An aspartate on a helix, beside a patch of leucines and a short loop bearing a phenylalanine, marked the site studied on a two-component response regulator from Vulgatibacter. The binder was a nanobody of 117 residues. Every structure and binding outcome described here came from computational prediction, and nothing was measured. Residues are numbered sequentially along each chain, without an antibody numbering scheme.

The target, possibly a single domain of the protein, had the sequence: MHRHRVLLLEDEPELAELLIELLADLSYEVERAATMSEALSSLSKSTPCAIVADLTLPDVARADVVTRLRTRSKGASIVLMSAISSQDLEALGKREGVDGVIAKPFDLEHFERSIVLACRHEAREEAESEAEQQNV

The starting nanobody had the sequence: EVQLVESGGGLVQPGGSLRLSCVGSGRTSSIVMMGWYRQAPGQEPEFLARITRRGRINYADSVKGRFTISRDLAKSTVYLQMDYLKPEDTAVYYCNALLSTYLTPAWGQGTQVTVSS

Modelled complex:
């Protein structure tokens, strides 16, 4: 069985460490990027099932986060995180056509559900890899 | 809400061992991680060890090989086995839990550990 891979784009190290531990506890493989530049470098090397991205990053304007990720996301799901109002975050998510939004502060269950839903759009690629072993 | 109660602290000679316990009560189903910190007088709190609901464990480098975290899920209890204790391990030891609601921490009242000859 392949583990789903998540790219976590979060520049705050304490929150990033916590989220990595929580996602690993759910059997995700997590790569952290602290900047847009690091995220794009990671995306050039492999495609995760989901990108979980904070809108506040040191090297990109908030309005450009989704556009920049899509230059290399190759169909990976995008979930945005932000402390802006839930209404503004939902509107931004709809306008940009992302796969989910997570308002800060958040409940762990909402965070987990958002990632599970986002990775369902990518489960076909993992199922196809597992289906190559399918002689059952 | 969640309440945490530590026990097992005390006075021990250098080279000795102690086992701390922390019992959680209340809405313990909301706990996603439990762990241990310590604070000596005049110092900042220091992370020691944590264990997730699924059993992933992390230790601070300062205590690797001497301290062991474990748990009993049925009792909502976490333990800290402390071996080869040194005078610099003298501190108040706190149990900590991370709760699922807004990732809020809960803290015990602490238990004193004193390592002295």
């Amino acid at each position: 069985m392949h583990r789903h891979r998540v790219l976590l784009l979060e520049d705050e190290p304490e929150l990033a460490e916590l989220l990595i531990e929580l996602l690993a506890d759910l059997s995700y493989e997590v790569e952290r990027a602290a900047t847009m530049s690091e995220a794009l470098s990671s995306l050039s090397k492999s495609t995760p099932c989901a990108i979980v991205a904070d809108l506040t990053l040191p090297d990109v304007a908030r309005a450009d986060v989704v556009t920049r990720l899509r230059t290399r996301s190759k169909g990976a799901s995008i979930v945005l995180m932000s402390a802006i109002s839930s209404q503004d975050l939902e509107a931004l998510g709809k306008r940009e056509g992302v796969d989910g939004v997570i308002a800060k502060p958040f409940d762990l269950e909402h965070f987990e559900r958002s990632i599970v839903l986002a990775c369902r759009h990518e489960a076909r690629e993992e199922a196809e890899s597992e289906a190559e072993q399918q002689n059952v | 809400e969640v309440q945490l109660v530590e026990s097992g602290g005390g006075l021990v000679q250098p080279g000795g061992s102690l086992r701390l316990s922390c019992v959680g009560s209340g809405r313990t189903s909301s706990i996603v991680m439990m762990g241990w910190y310590r604070q000596a007088p005049g110092q900042e709190p220091e992370f020691l060890a944590r264990i997730t609901r699924r059993g992933r464990i992390n230790y601070a480098d300062s205590v690797k090989g001497r301290f062991t975290i474990s748990r009993d899920l049925a009792k909502s209890t976490v333990y800290l086995q402390m071996d080869y204790l040194k005078p610099e391990d003298t501190a108040v030891y706190y149990c900590n839990a991370l709760l699922s609601t807004y990732l809020t921490p809960a803290w015990g009242q602490g238990t004193q550990v004193t390592v002295s000859s």

In the starting model, the binder's CDR2 faced the target's helical residues E21, A24 and D25. CDR1 and CDR3 met the target's L18, L22 and L108, and CDR3 also ran along its P105–D107 loop. Each design was made from, and compared with, the best so far, called the reference.

The first design carried S100G/Y102A in CDR3. The binder's S100 had shared a main-chain hydrogen bond with the target's L108, while Y102 had rested against the target's P105, F106 and D107 and hydrogen-bonded through the backbone to D107. With these edits, the binder was predicted to bind far less readily and could not be placed reliably. Loss of the ring or a more flexible loop might have been responsible, but the paired edits could not be separated.

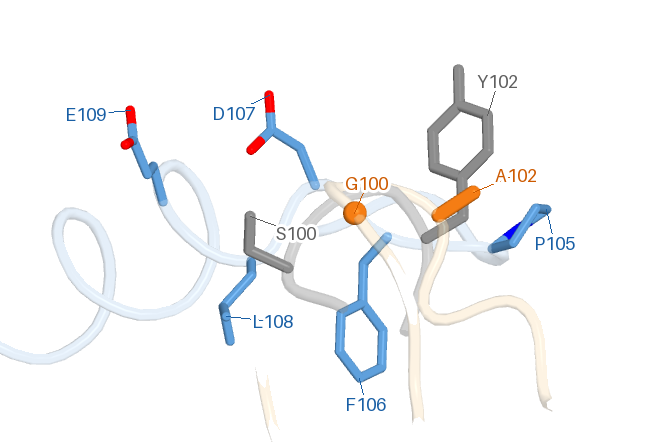
S100G/Y102A is shown near the target's P105–E109, with old side chains in gray, new ones in orange and target residues in blue. Dashes in these pictures mark polar contacts in a single prediction; a bond that most other predictions lack is treated as absent in the text.

Y102F removed only the hydroxyl from the binder's ring beside the target's P105–D107 loop. In terms of predicted binding, it was neither a gain nor a loss, and the reference stayed. F102 kept the tyrosine's contacts and added a main-chain hydrogen bond with the target's F106. The hydroxyl therefore appeared dispensable.

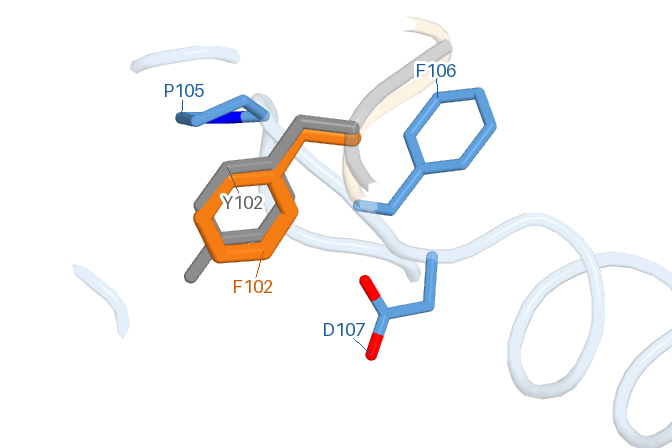
Y102F is shown with the target's P105, F106 and D107.

L103I altered the neighbouring CDR3 residue, which had nestled among the target's L18, L22, F106 and L108. The result was likely a poorer binder than the reference, with no dependable placement. Isoleucine matches leucine in size and hydrophobicity but branches closer to the backbone, so this patch may have been selective for shape.

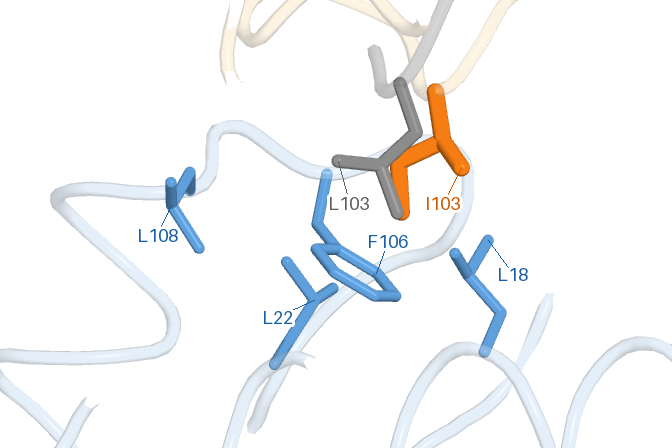
L103I is shown with the target's L18, L22, F106 and L108.

In CDR2, T52D replaced a threonine that had touched and hydrogen-bonded to the target's D25. The binder was now expected to engage the target much less readily, and its position became uncertain. The edit probably exchanged a hydrogen-bond donor for a negative charge repelled by D25 and the nearby E21.

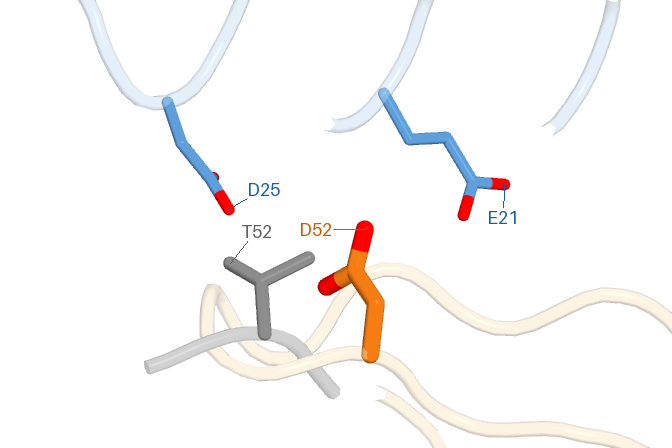
T52D is shown with the target's E21 and D25.

Y102I put a branched aliphatic side chain in place of the binder's ring against the target's P105, F106 and D107. For modelled binding, this was a step backward, and no trustworthy complex emerged. Since phenylalanine had been tolerated, hydrophobicity alone seemed insufficient, and a flat aromatic face may have fitted the loop better.

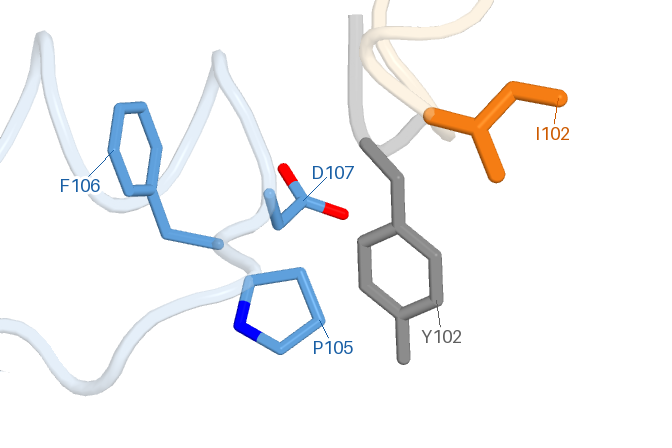
Y102I is shown beside the target's P105–D107 loop.

Y102N substituted a small polar amide for the same tyrosine along the target's loop. This nanobody was likely a weaker binder than the reference, and its docking was unresolved. Asparagine can form hydrogen bonds, but it presumably offered too little nonpolar surface to the target's P105 and F106.

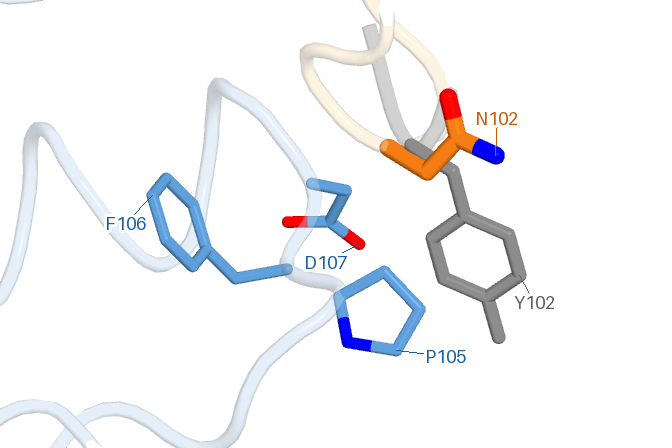
Y102N is shown with P105, F106 and D107 of the target.

L103F introduced a ring where the binder's leucine had met the target's L18, L22, F106 and L108. The binder was predicted to associate less readily, and the model did not settle on an arrangement. Phenylalanine is larger and more rigid than leucine, and it may have fitted poorly among these side chains.

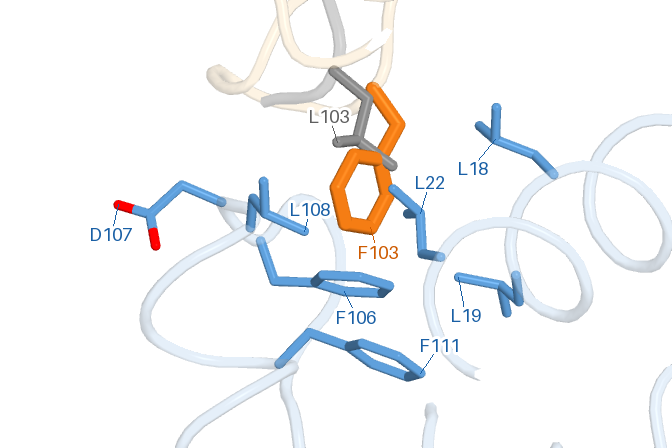
L103F is shown among the target's L18, L19, L22, F106, D107, L108 and F111.

R54V/Y102I combined a CDR2 edit with one already tried in CDR3. The binder's R54 had lain against the target's D25 and made a backbone hydrogen bond to it, and Y102 had covered the P105–D107 loop. In computed binding, the pair fell behind the reference and gave no reliable structure of the complex. Y102I had done likewise alone, so little could be learned about the valine.

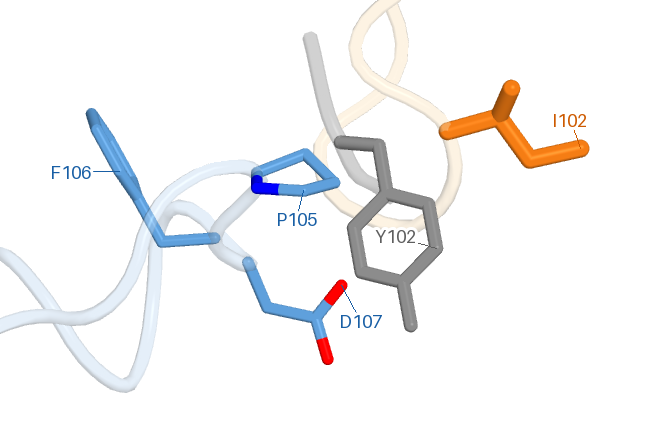
Y102I, from R54V/Y102I, is laid onto the reference's pose beside the target's P105, F106 and D107.

L103W placed the largest aromatic side chain at the binder position that had contacted the target's L18, L22, F106 and L108. It made for a probably poorer binder, which could not be located on the target with confidence. Taken with the isoleucine and phenylalanine results, this suggested that leucine's particular shape mattered more than hydrophobic bulk.

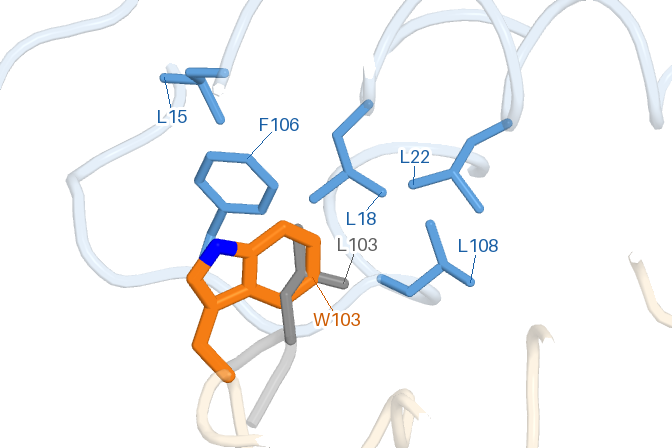
L103W is laid onto the reference's pose near the target's L15, L18, L22, F106 and L108.

Y102D set a carboxylate where the binder's tyrosine had leaned on the target's P105, F106 and D107. The nanobody was now expected to bind less readily, and its orientation was left in doubt. Repulsion from D107 may have contributed, although the neutral isoleucine and asparagine had also fared worse, making the missing ring the simpler explanation.

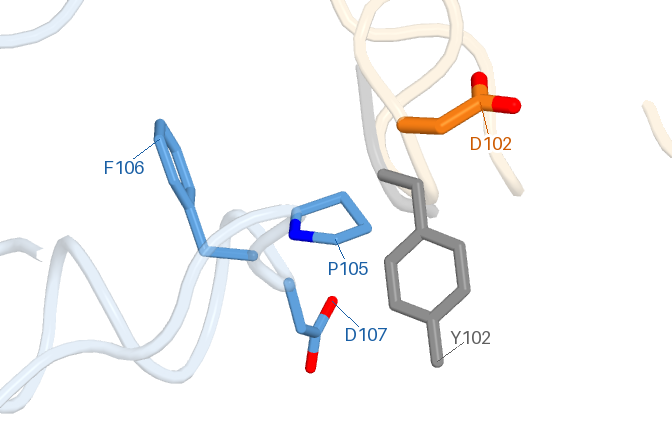
Y102D is shown next to the target's P105, F106 and D107.

R54G removed the side chain of the CDR2 arginine that had touched the target's D25 and bonded to it through the backbone. In terms of predicted binding, this was a large improvement, and the design became the reference. G54 kept the hydrogen bond and gave up the packing. Elsewhere, the binder's R56 no longer packed against the target's D25, nor its L103 against L22. These losses did not explain the gain, though glycine may have let the loop adopt a less strained conformation around D25.

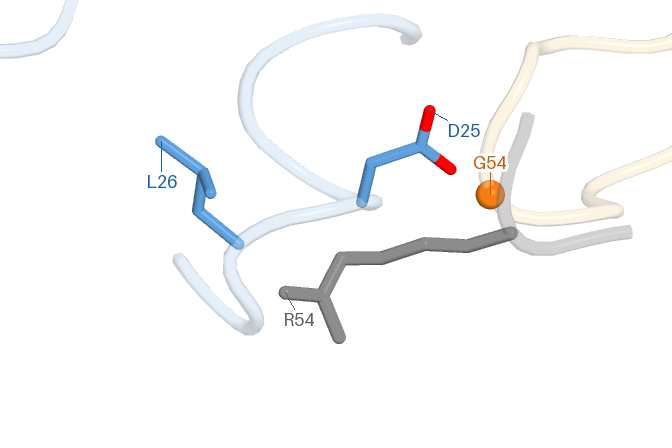
R54G is shown with the target's D25 and L26.

On this new background, R53K changed an adjacent binder arginine that had only grazed the target's D25. The outcome was likely a poorer binder than the reference, and the edit was dropped. K53 remained just as peripheral, while the binder's Y102 regained a backbone hydrogen bond to the target's D107 that was absent from this reference. The contacts offered no reason for the decline.

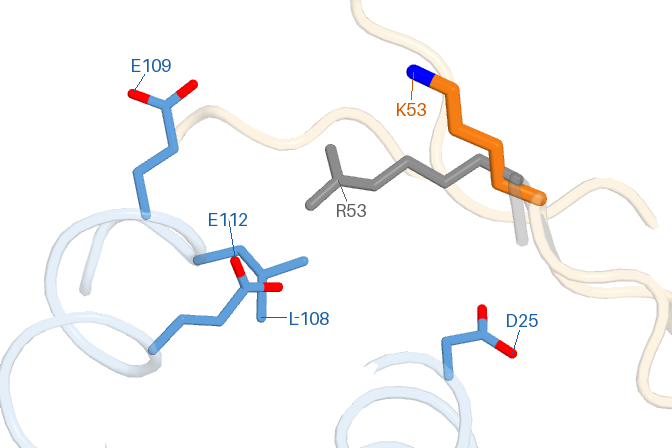
R53K is shown with the target's D25, L108, E109 and E112.

N58K/L98V altered both CDR2 and CDR3. The binder's N58 had hydrogen-bonded to the target's E21, and L98 had touched the target's L18. With both edits, the binder was predicted to bind more readily, and this became the reference. K58 formed a salt bridge with the target's E17, V98 still reached L18, and the binder's L103 gained contact with L18. Lysine plausibly suited the acidic helix, and the smaller valine may have made room for L103, but neither edit was tested alone.

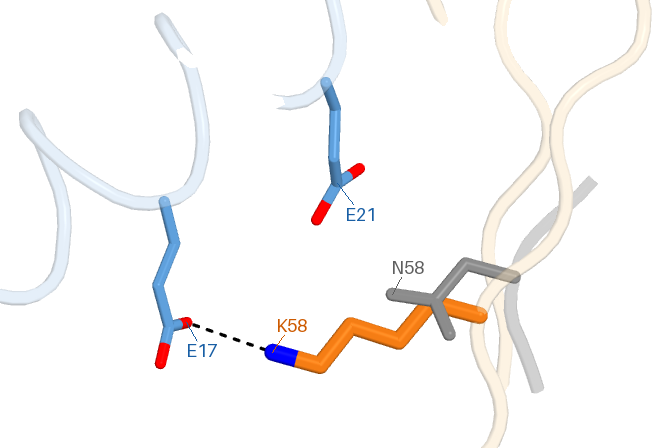
N58K, from N58K/L98V, is shown with the target's E17 and E21.

R56N shortened a CDR2 residue that, in the current reference, had lain against the target's A24, hydrogen-bonded to its backbone and formed a salt bridge with D25. For computed binding, the edit was an improvement, and it was carried forward. N56 retained the contact with A24, lost the bond to its backbone and replaced the salt bridge with a hydrogen bond to D25. A short amide may have served the aspartate at less cost than a long, flexible arginine, since an exposed salt bridge often contributes little.

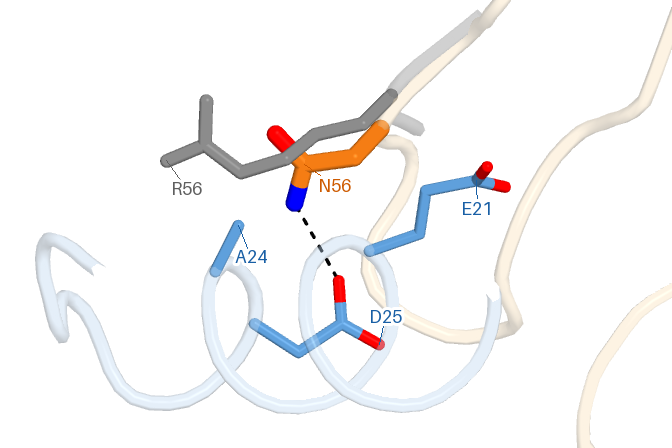
R56N is shown with the target's E21, A24 and D25.

M33I/Y102G paired edits in CDR1 and CDR3. The binder's M33 had spanned the target's L18, E21 and L22, while Y102 had rested on P105 and F106 and shared a main-chain hydrogen bond with F106. This was likely a far poorer binder than the reference, and it had no credible docked position. Earlier results pointed to the lost ring, although this design alone could not apportion the effect.

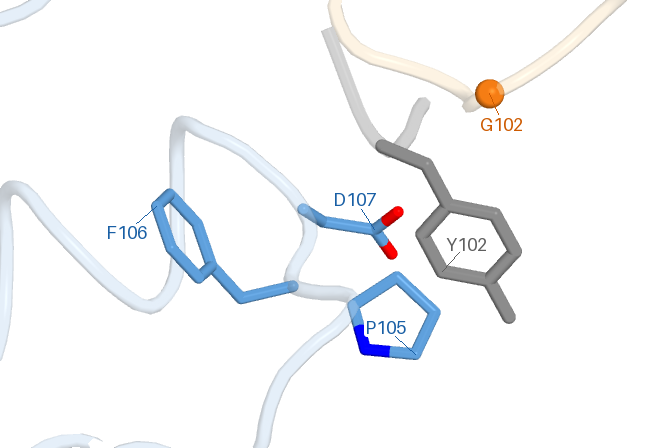
Y102G, from M33I/Y102G, is laid onto the reference's pose beside the target's P105, F106 and D107.

M33I was then made by itself, again replacing the binder's methionine against the target's L18, E21 and L22. The nanobody was expected to bind about as before, and the reference was retained. I33 touched only L22. The binder's R50 gained contact with the target's L18 but lost its packing against E21, and K58 lost a salt bridge it had by then formed with E21. The interface apparently absorbed these shifts, which implicated Y102G in the preceding decline.

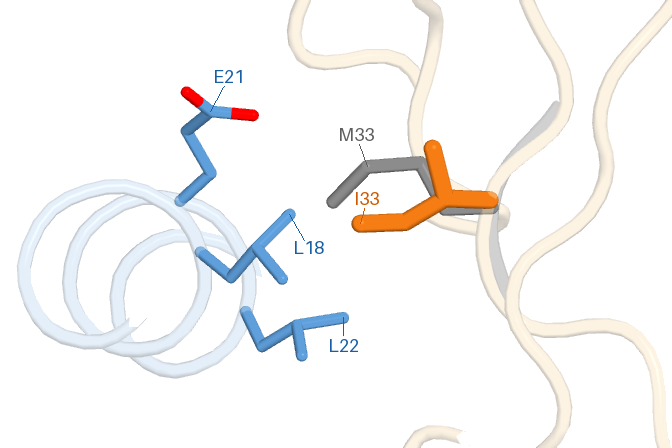
M33I is shown with the target's L18, E21 and L22.

G55Q/Y102K added a side chain to a CDR2 glycine that had scarcely reached the target's D25, and replaced the tyrosine lying against the target's P105 and F106. In predicted binding, this was a large step backward, and the complex could not be modelled with confidence. Lysine lacked the ring that this position seemed to favor, and glutamine may have disturbed CDR2, but their separate effects remained unknown.

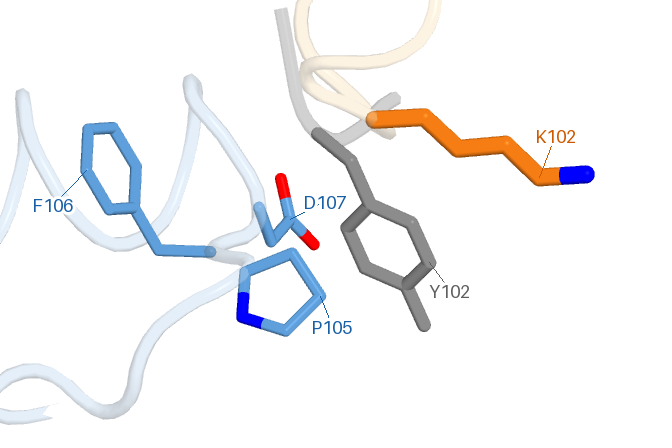
Y102K, from G55Q/Y102K, is shown with the target's P105, F106 and D107.

The best design overall carried R54G/R56N/N58K/L98V. It was predicted to bind far better than the starting nanobody, and its interface was modelled with confidence.

Its sequence was: EVQLVESGGGLVQPGGSLRLSCVGSGRTSSIVMMGWYRQAPGQEPEFLARITRGGNIKYADSVKGRFTISRDLAKSTVYLQMDYLKPEDTAVYYCNAVLSTYLTPAWGQGTQVTVSS

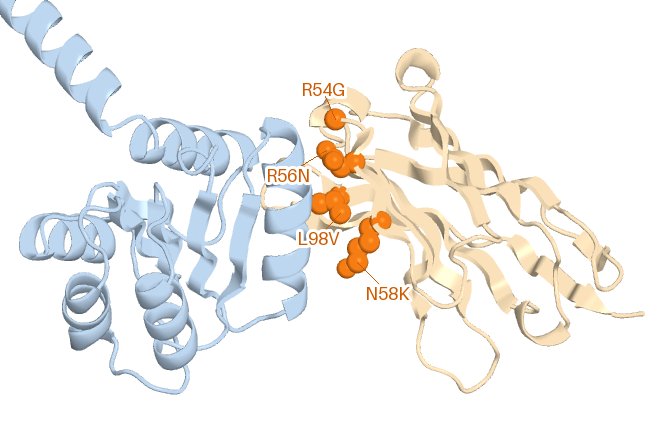
The final complex is shown with the target in pale blue, the binder in pale orange and the side chains that differ from the start as orange spheres.

Along the target's acidic helix, the predictions favored compact, neutral hydrogen-bonding partners for D25, supplied by the binder's T52, N56 and the backbone of G54. The binder's positive R50 and K58 paired with the target's E21, and K58 also with E17, although the lysine was only assessed together with L98V. Aspartate at binder position 52 and lysine in place of R53 were disfavored.

On the nonpolar side, the binder's V32, M33 and V98 covered the target's L18, L22 and L108, with isoleucine tolerated at position 33, and S100 made a main-chain hydrogen bond with L108. Above all, the predictions favored an aromatic residue, tyrosine or phenylalanine, at binder position 102 against the target's P105 and F106, and leucine at 103 against F106 and L108. They argued against removing the ring at 102 and against beta-branched or aromatic replacements at 103.